The target is UPF0235 protein JCM17844_12950, from Alphaproteobacteria.

Target sequence: MTASSPCFTAIEIFDRRPDGVRFSVKLTPKAASNMLDRVELDSDGAARLRVCVTVAPEKGKANKALIALLAKEFGLPKSTIHIQSGDTARLKTLHIDGDPDHLIDQLSRAMTRMSLGI

Starting nanobody, numbered sequentially like the target: DVQLVESGGGLVQAGGSLGLSCAASGTLPSINIMGWYRQAPGKQREMVATSASNGLIVYADSAKGRFTISRDNAKNTVYLQMNSLKPEDTAVYYCNYEAFPSRYESRNYWGQGTQVTVSS

All structures and binding effects described here are computed predictions, not measurements.

## Variant 1: S102->N

S102, in the binder's CDR3, has no stable contact with the target. With asparagine there, predicted affinity is essentially unchanged. N102 only grazes target R113, which suggests a peripheral position where either small polar residue will do. The starting design remains the incumbent.

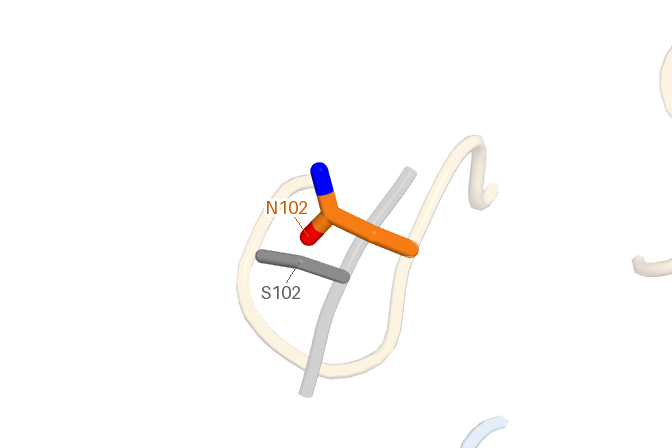
S102->N has no target residue near enough to draw; close-ups show the old side chain in gray, the new in orange and target residues in blue. These views use one predicted model apiece and draw its polar contacts as dashes; the text goes by what most predictions agree on, which may be fewer bonds.

## Variant 2: G55->F

G55, in the binder's CDR2, makes a backbone hydrogen bond with the backbone of target I11. The edit is predicted to diminish binding. F55 lies against target F8, M111, L116 and G117, but the nanobody shifts: the backbone bond moves to F8, and binder V58 loses target I104. The ring probably fits only by displacing the loop, and the incumbent keeps glycine.

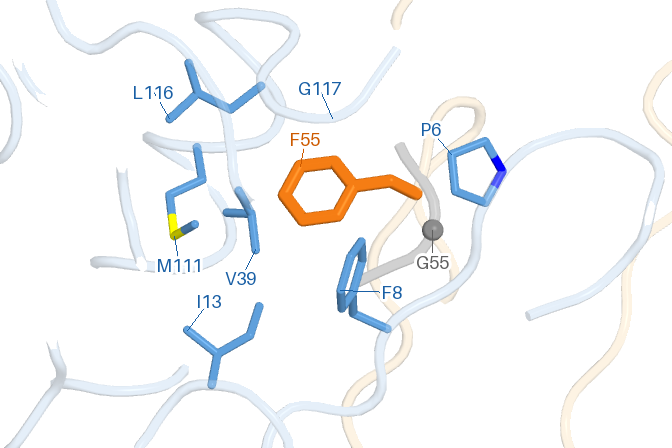
G55->F, with target residues including F8, M111, L116 and G117.

## Variant 3: Y59->E

Binder Y59, in CDR2, rests against target E12, and its backbone hydrogen-bonds to target R16. The variant performs about as well as the incumbent in silico. E59 finds no lasting partner, and the pose moves so that CDR2 meets target C7 and F8. These contacts may offset the lost ones, but the edit is not carried forward.

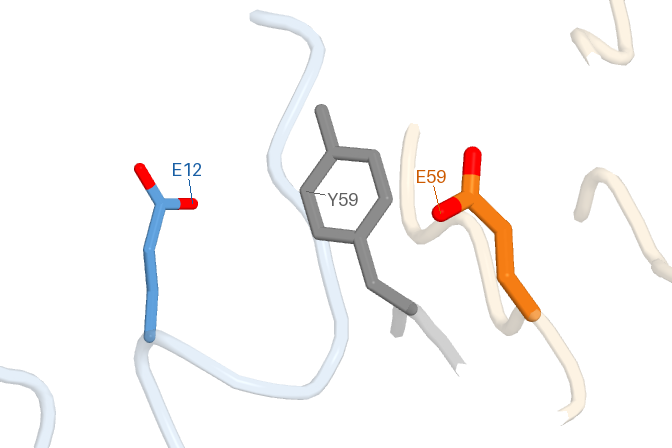
Y59->E beside target E12.

## Variant 4: F100->Q

The ring of binder F100, in CDR3, covers target R109, T112 and R113. Predicted affinity is lower with glutamine, and no reliable pose emerges. An aromatic face suits the long arginine side chains and the threonine methyl group of this helix, and a flexible amide is probably a poor substitute. F100 stays.

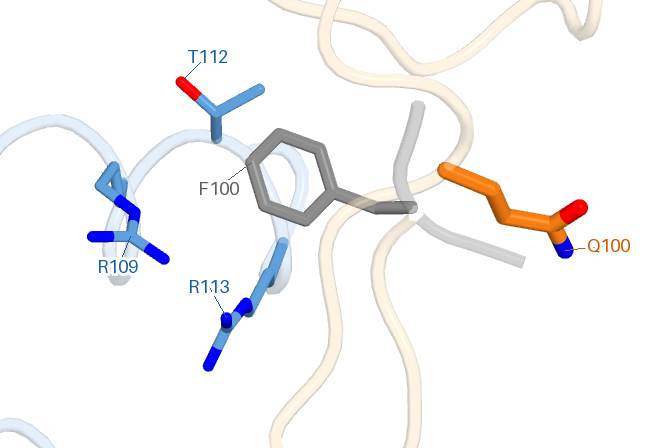
F100->Q, laid onto the incumbent's pose, with target R109, T112 and R113.

## Variant 5: S53->W

Binder S53, in CDR2, only brushes target F8 and T112. Tryptophan brings a large predicted loss and leaves the binding pose uncertain. Light contact need not mean spare room: the indole may be too bulky for this part of the loop. Serine is retained.

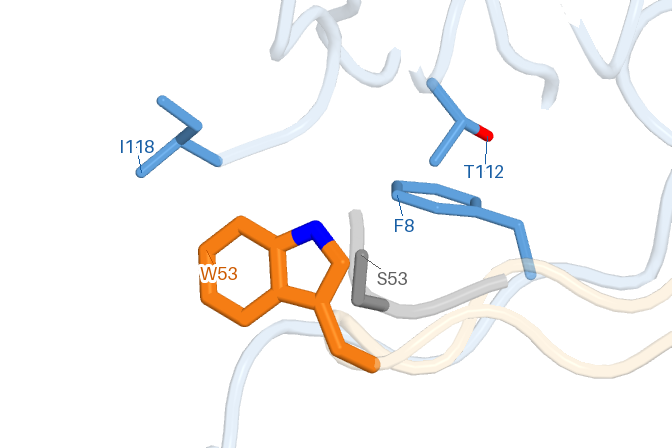
S53->W with target F8, T112 and I118.

## Variant 6: I33->V

Binder I33, in CDR1, sits against target R109 and T112. Shortening it to valine is predicted to boost binding. V33 keeps both partners, and binder Y37 in the framework now reaches R109. Removing a methyl group may let the helix settle closer while preserving a branched, nonpolar contact. This variant becomes the incumbent.

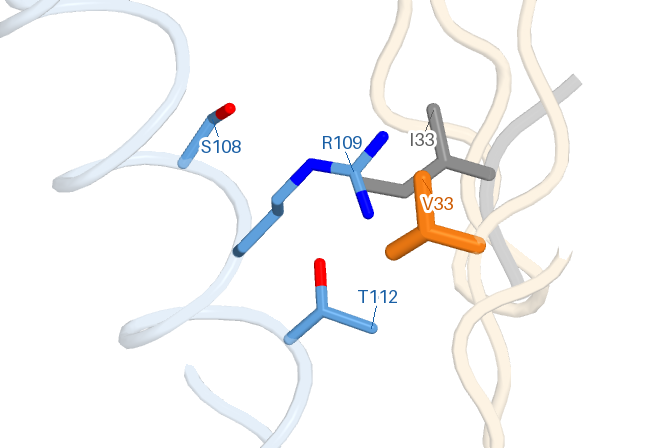
I33->V with target S108, R109 and T112.

## Variant 7: A52->K

The methyl group of binder A52, in CDR2, meets target T112. The lysine variant underperforms badly in silico, with no dependable pose. Space against the helix is probably limited, and lysine would also bring a positive charge near target R109. The incumbent keeps alanine.

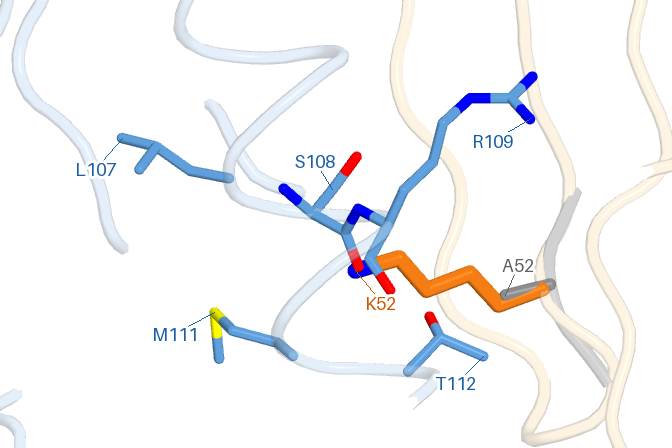
A52->K, laid onto the incumbent's pose, with target residues including S108, R109 and T112.

## Variant 8: E98->D

Binder E98, in CDR3, forms a salt bridge with target R109. With aspartate, predicted affinity is much lower, and the complex cannot be placed with confidence. The charge is the same but the side chain is a methylene shorter, so the bridge probably depends on glutamate's reach. E98 stays.

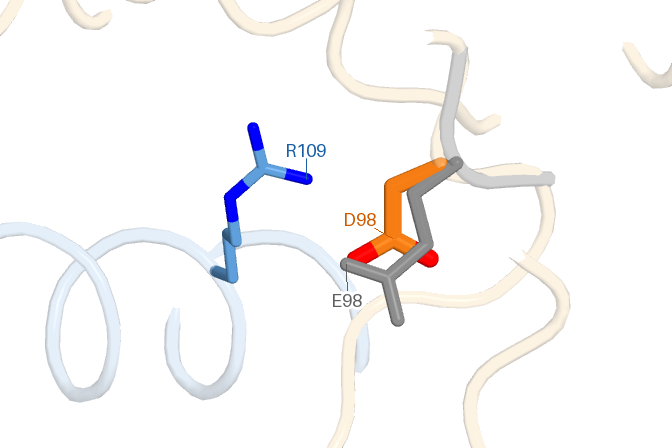
E98->D, laid onto the incumbent's pose, with target R109.

## Variant 9: N54->I

In the incumbent, binder N54 of CDR2 makes only glancing contact with target M111, T112, L116 and G117. Isoleucine yields a predicted gain. I54 nestles against M111, T112 and G117, while binder G55 and I57 form backbone hydrogen bonds with target I11, although Y37 loses R109. This largely nonpolar patch at the end of the helix probably suits a hydrocarbon better than a loosely engaged amide. The edit joins V33 in the new incumbent.

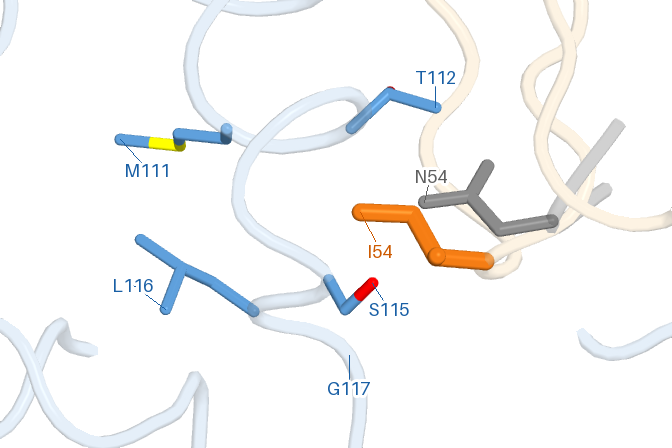
N54->I with target M111, T112, S115, L116 and G117.

## Variant 10: S51->F/L56->M

Both edits fall in the binder's CDR2, where S51 skims target F8 and L56 contacts target I11, S108 and M111. The pair outperforms the incumbent in silico. F51 leans on target C7, and M56 spans F8, A10, S108 and M111. The backbones of binder G55 and I57 now both bond with target F8, and G55 releases I11.

The added ring and flexible methionine may together hold the target's N-terminal segment better against the loop, though neither can be credited separately. Both enter the incumbent.

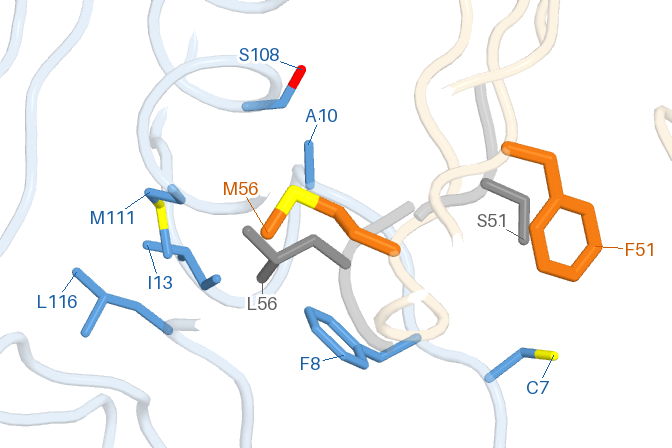
S51->F/L56->M with target residues including C7, F8, A10, S108 and M111.

## Variant 11: M56->I/V58->N

In the binder's CDR2, M56 touches target F8, A10, S108 and M111, while V58 touches A10 and I104. Together the edits are predicted to diminish binding sharply. The pose shifts, I56 contacts target I13 and M111, and N58 keeps I104 while hydrogen-bonding to S108. CDR2 loses its backbone bonds with F8. Branching at 56, polarity at 58 or both could be responsible, and neither edit is kept.

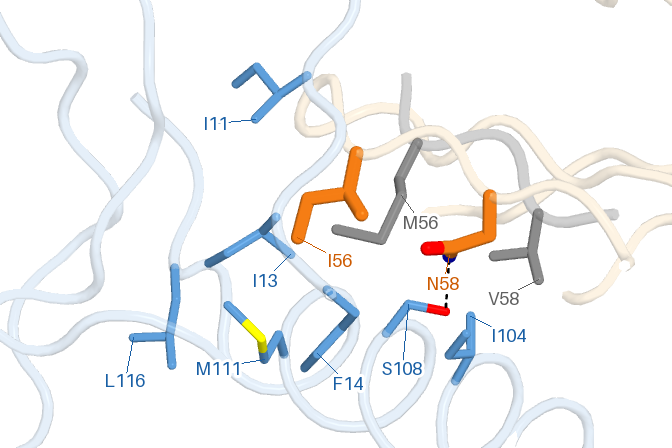
M56->I/V58->N with target residues including I13, I104, S108 and M111.

## Variant 12: I31->T/F51->M

Binder I31, in CDR1, lies against target T112, and binder F51, in CDR2, against target C7. Predicted affinity is lower for this pair. T31 still meets T112, but M51 scarcely reaches C7. Either the smaller nonpolar surface at 31 or the missing ring at 51 could account for the result. The incumbent stands.

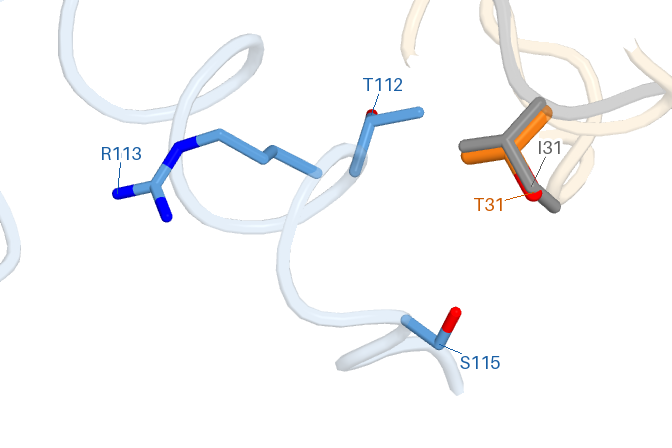
The I31->T edit of this pair, with target T112, R113 and S115.

## Variant 13: I31->R

This edit changes only binder I31, the CDR1 contact with target T112. The result is a predicted loss. R31 merely skirts target T112, R113 and S115, while binder F51 loses C7 and G55 loses its backbone bond with F8. A compact hydrophobic group probably covers T112 better, and a positive charge near R113 may add a penalty. Isoleucine is retained.

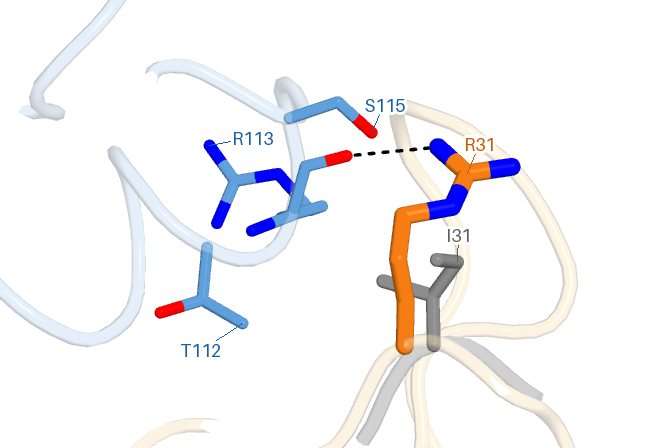
I31->R with target T112, R113 and S115.

## Variant 14: N96->G

Binder N96, at the base of CDR3, hydrogen-bonds to target R109. The glycine variant falls far short of the incumbent in silico. G96 makes no persistent contact, and CDR2 loses contacts with target C7 and F8. The amide probably helps position R109 for binder E98, and glycine may also loosen the base of the loop. N96 stays.

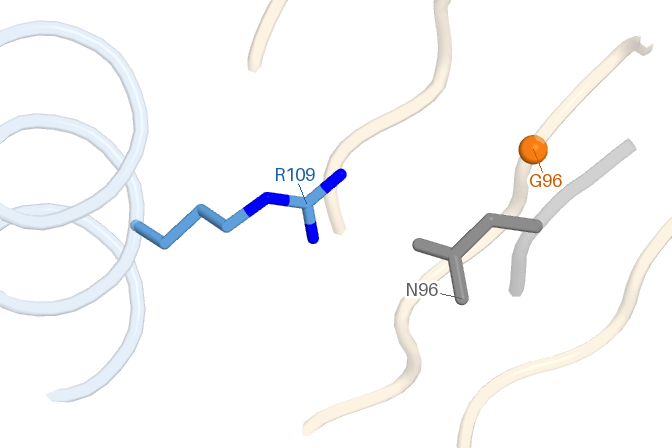
N96->G with target R109.

## Variant 15: V58->N

Binder V58, which contacts target A10 and I104 from CDR2, is now edited alone. Predicted affinity is far lower. N58 again touches I104 and hydrogen-bonds to target S108, but it loses A10, and binder I57 loses target T9. The new hydrogen bond apparently cannot repay the cost of placing an amide between nonpolar residues. This edit would suffice to explain variant 11, leaving the effect of M56->I unknown. Valine is kept.

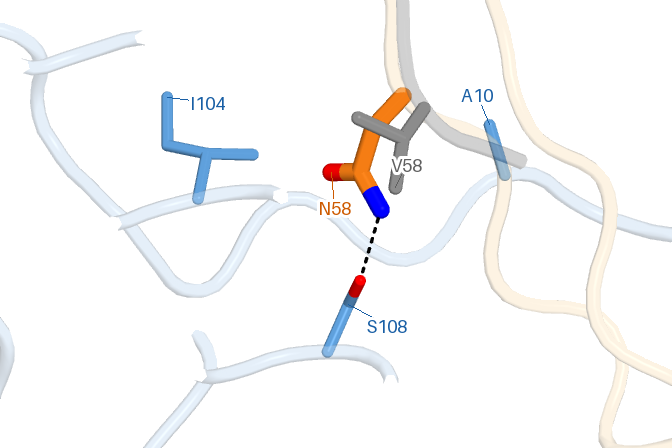
V58->N with target A10, I104 and S108.

## Variant 16: I31->R/A52->L

Binder I31 in CDR1 and A52 in CDR2 both contact target T112. The double edit is predicted to diminish binding. R31 hydrogen-bonds to target S115, and L52 lies against S108 and R109, so both trade T112 for other partners. That may explain the result, but I31->R already underperforms in silico by itself, so leucine's share is unclear. Neither edit is adopted.

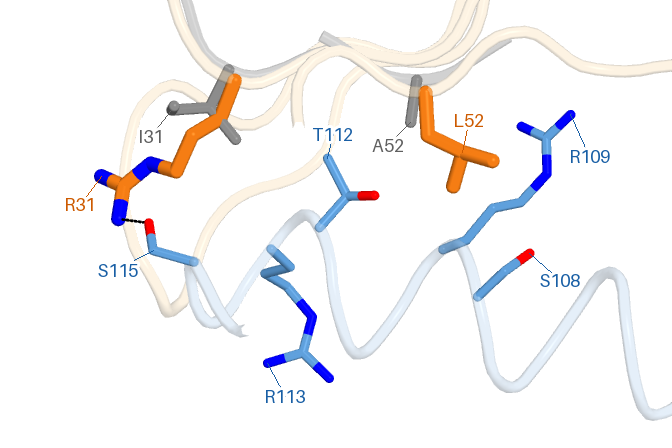
I31->R/A52->L with target S108, R109, T112, R113 and S115.

## Variant 17: A52->L

Here binder A52, against target T112, changes while I31 stays in place. The variant underperforms in silico. L52 meets target S108 instead, and binder F51, G55 and M56 lose their contacts with target C7 and F8. Together with the lysine result, this suggests that size matters at 52 even without a charge. Alanine remains.

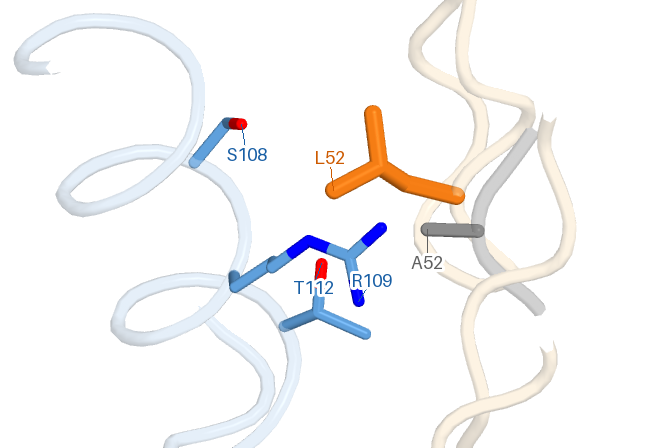
A52->L with target S108, R109 and T112.

## The resulting design

The best design overall is variant 10, which carries I33->V/S51->F/N54->I/L56->M. Its predicted affinity is much higher than that of the starting nanobody, and its interface is modelled with confidence.

Final sequence: DVQLVESGGGLVQAGGSLGLSCAASGTLPSINVMGWYRQAPGKQREMVATFASIGMIVYADSAKGRFTISRDNAKNTVYLQMNSLKPEDTAVYYCNYEAFPSRYESRNYWGQGTQVTVSS

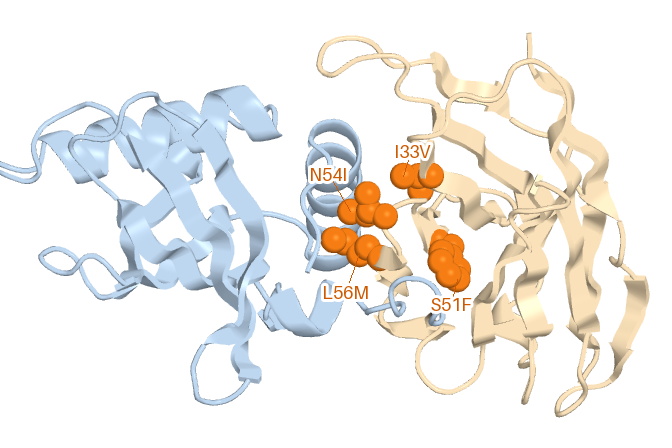
The final complex, with the target in pale blue, the binder in pale orange and side chains that differ from the start as orange spheres.

## What the predictions favor

On the target's C-terminal helix, the predictions favor close nonpolar packing around T112. The binder supplies isoleucine at 31 and 54, valine at 33, a small alanine at 52 and an aromatic ring at 100. Target R109 is best served by polar partners of the right reach: glutamate at binder position 98 for a salt bridge and asparagine at 96 for a hydrogen bond.

Along the target's N-terminal segment, the favored design pairs the backbones of binder G55 and I57 with target F8 and A10. Binder F51 and M56, favored as a pair, add nonpolar contacts, and V58 links target A10 to I104. Binder positions 59 and 102 appear more tolerant.

The changes to avoid are added bulk at binder positions 52, 53 and 55, arginine at 31, polar amides at 58 and 100, and shortened side chains at 96 and 98. On this surface, a new contact or hydrogen bond does not reliably make up for disturbing a close fit.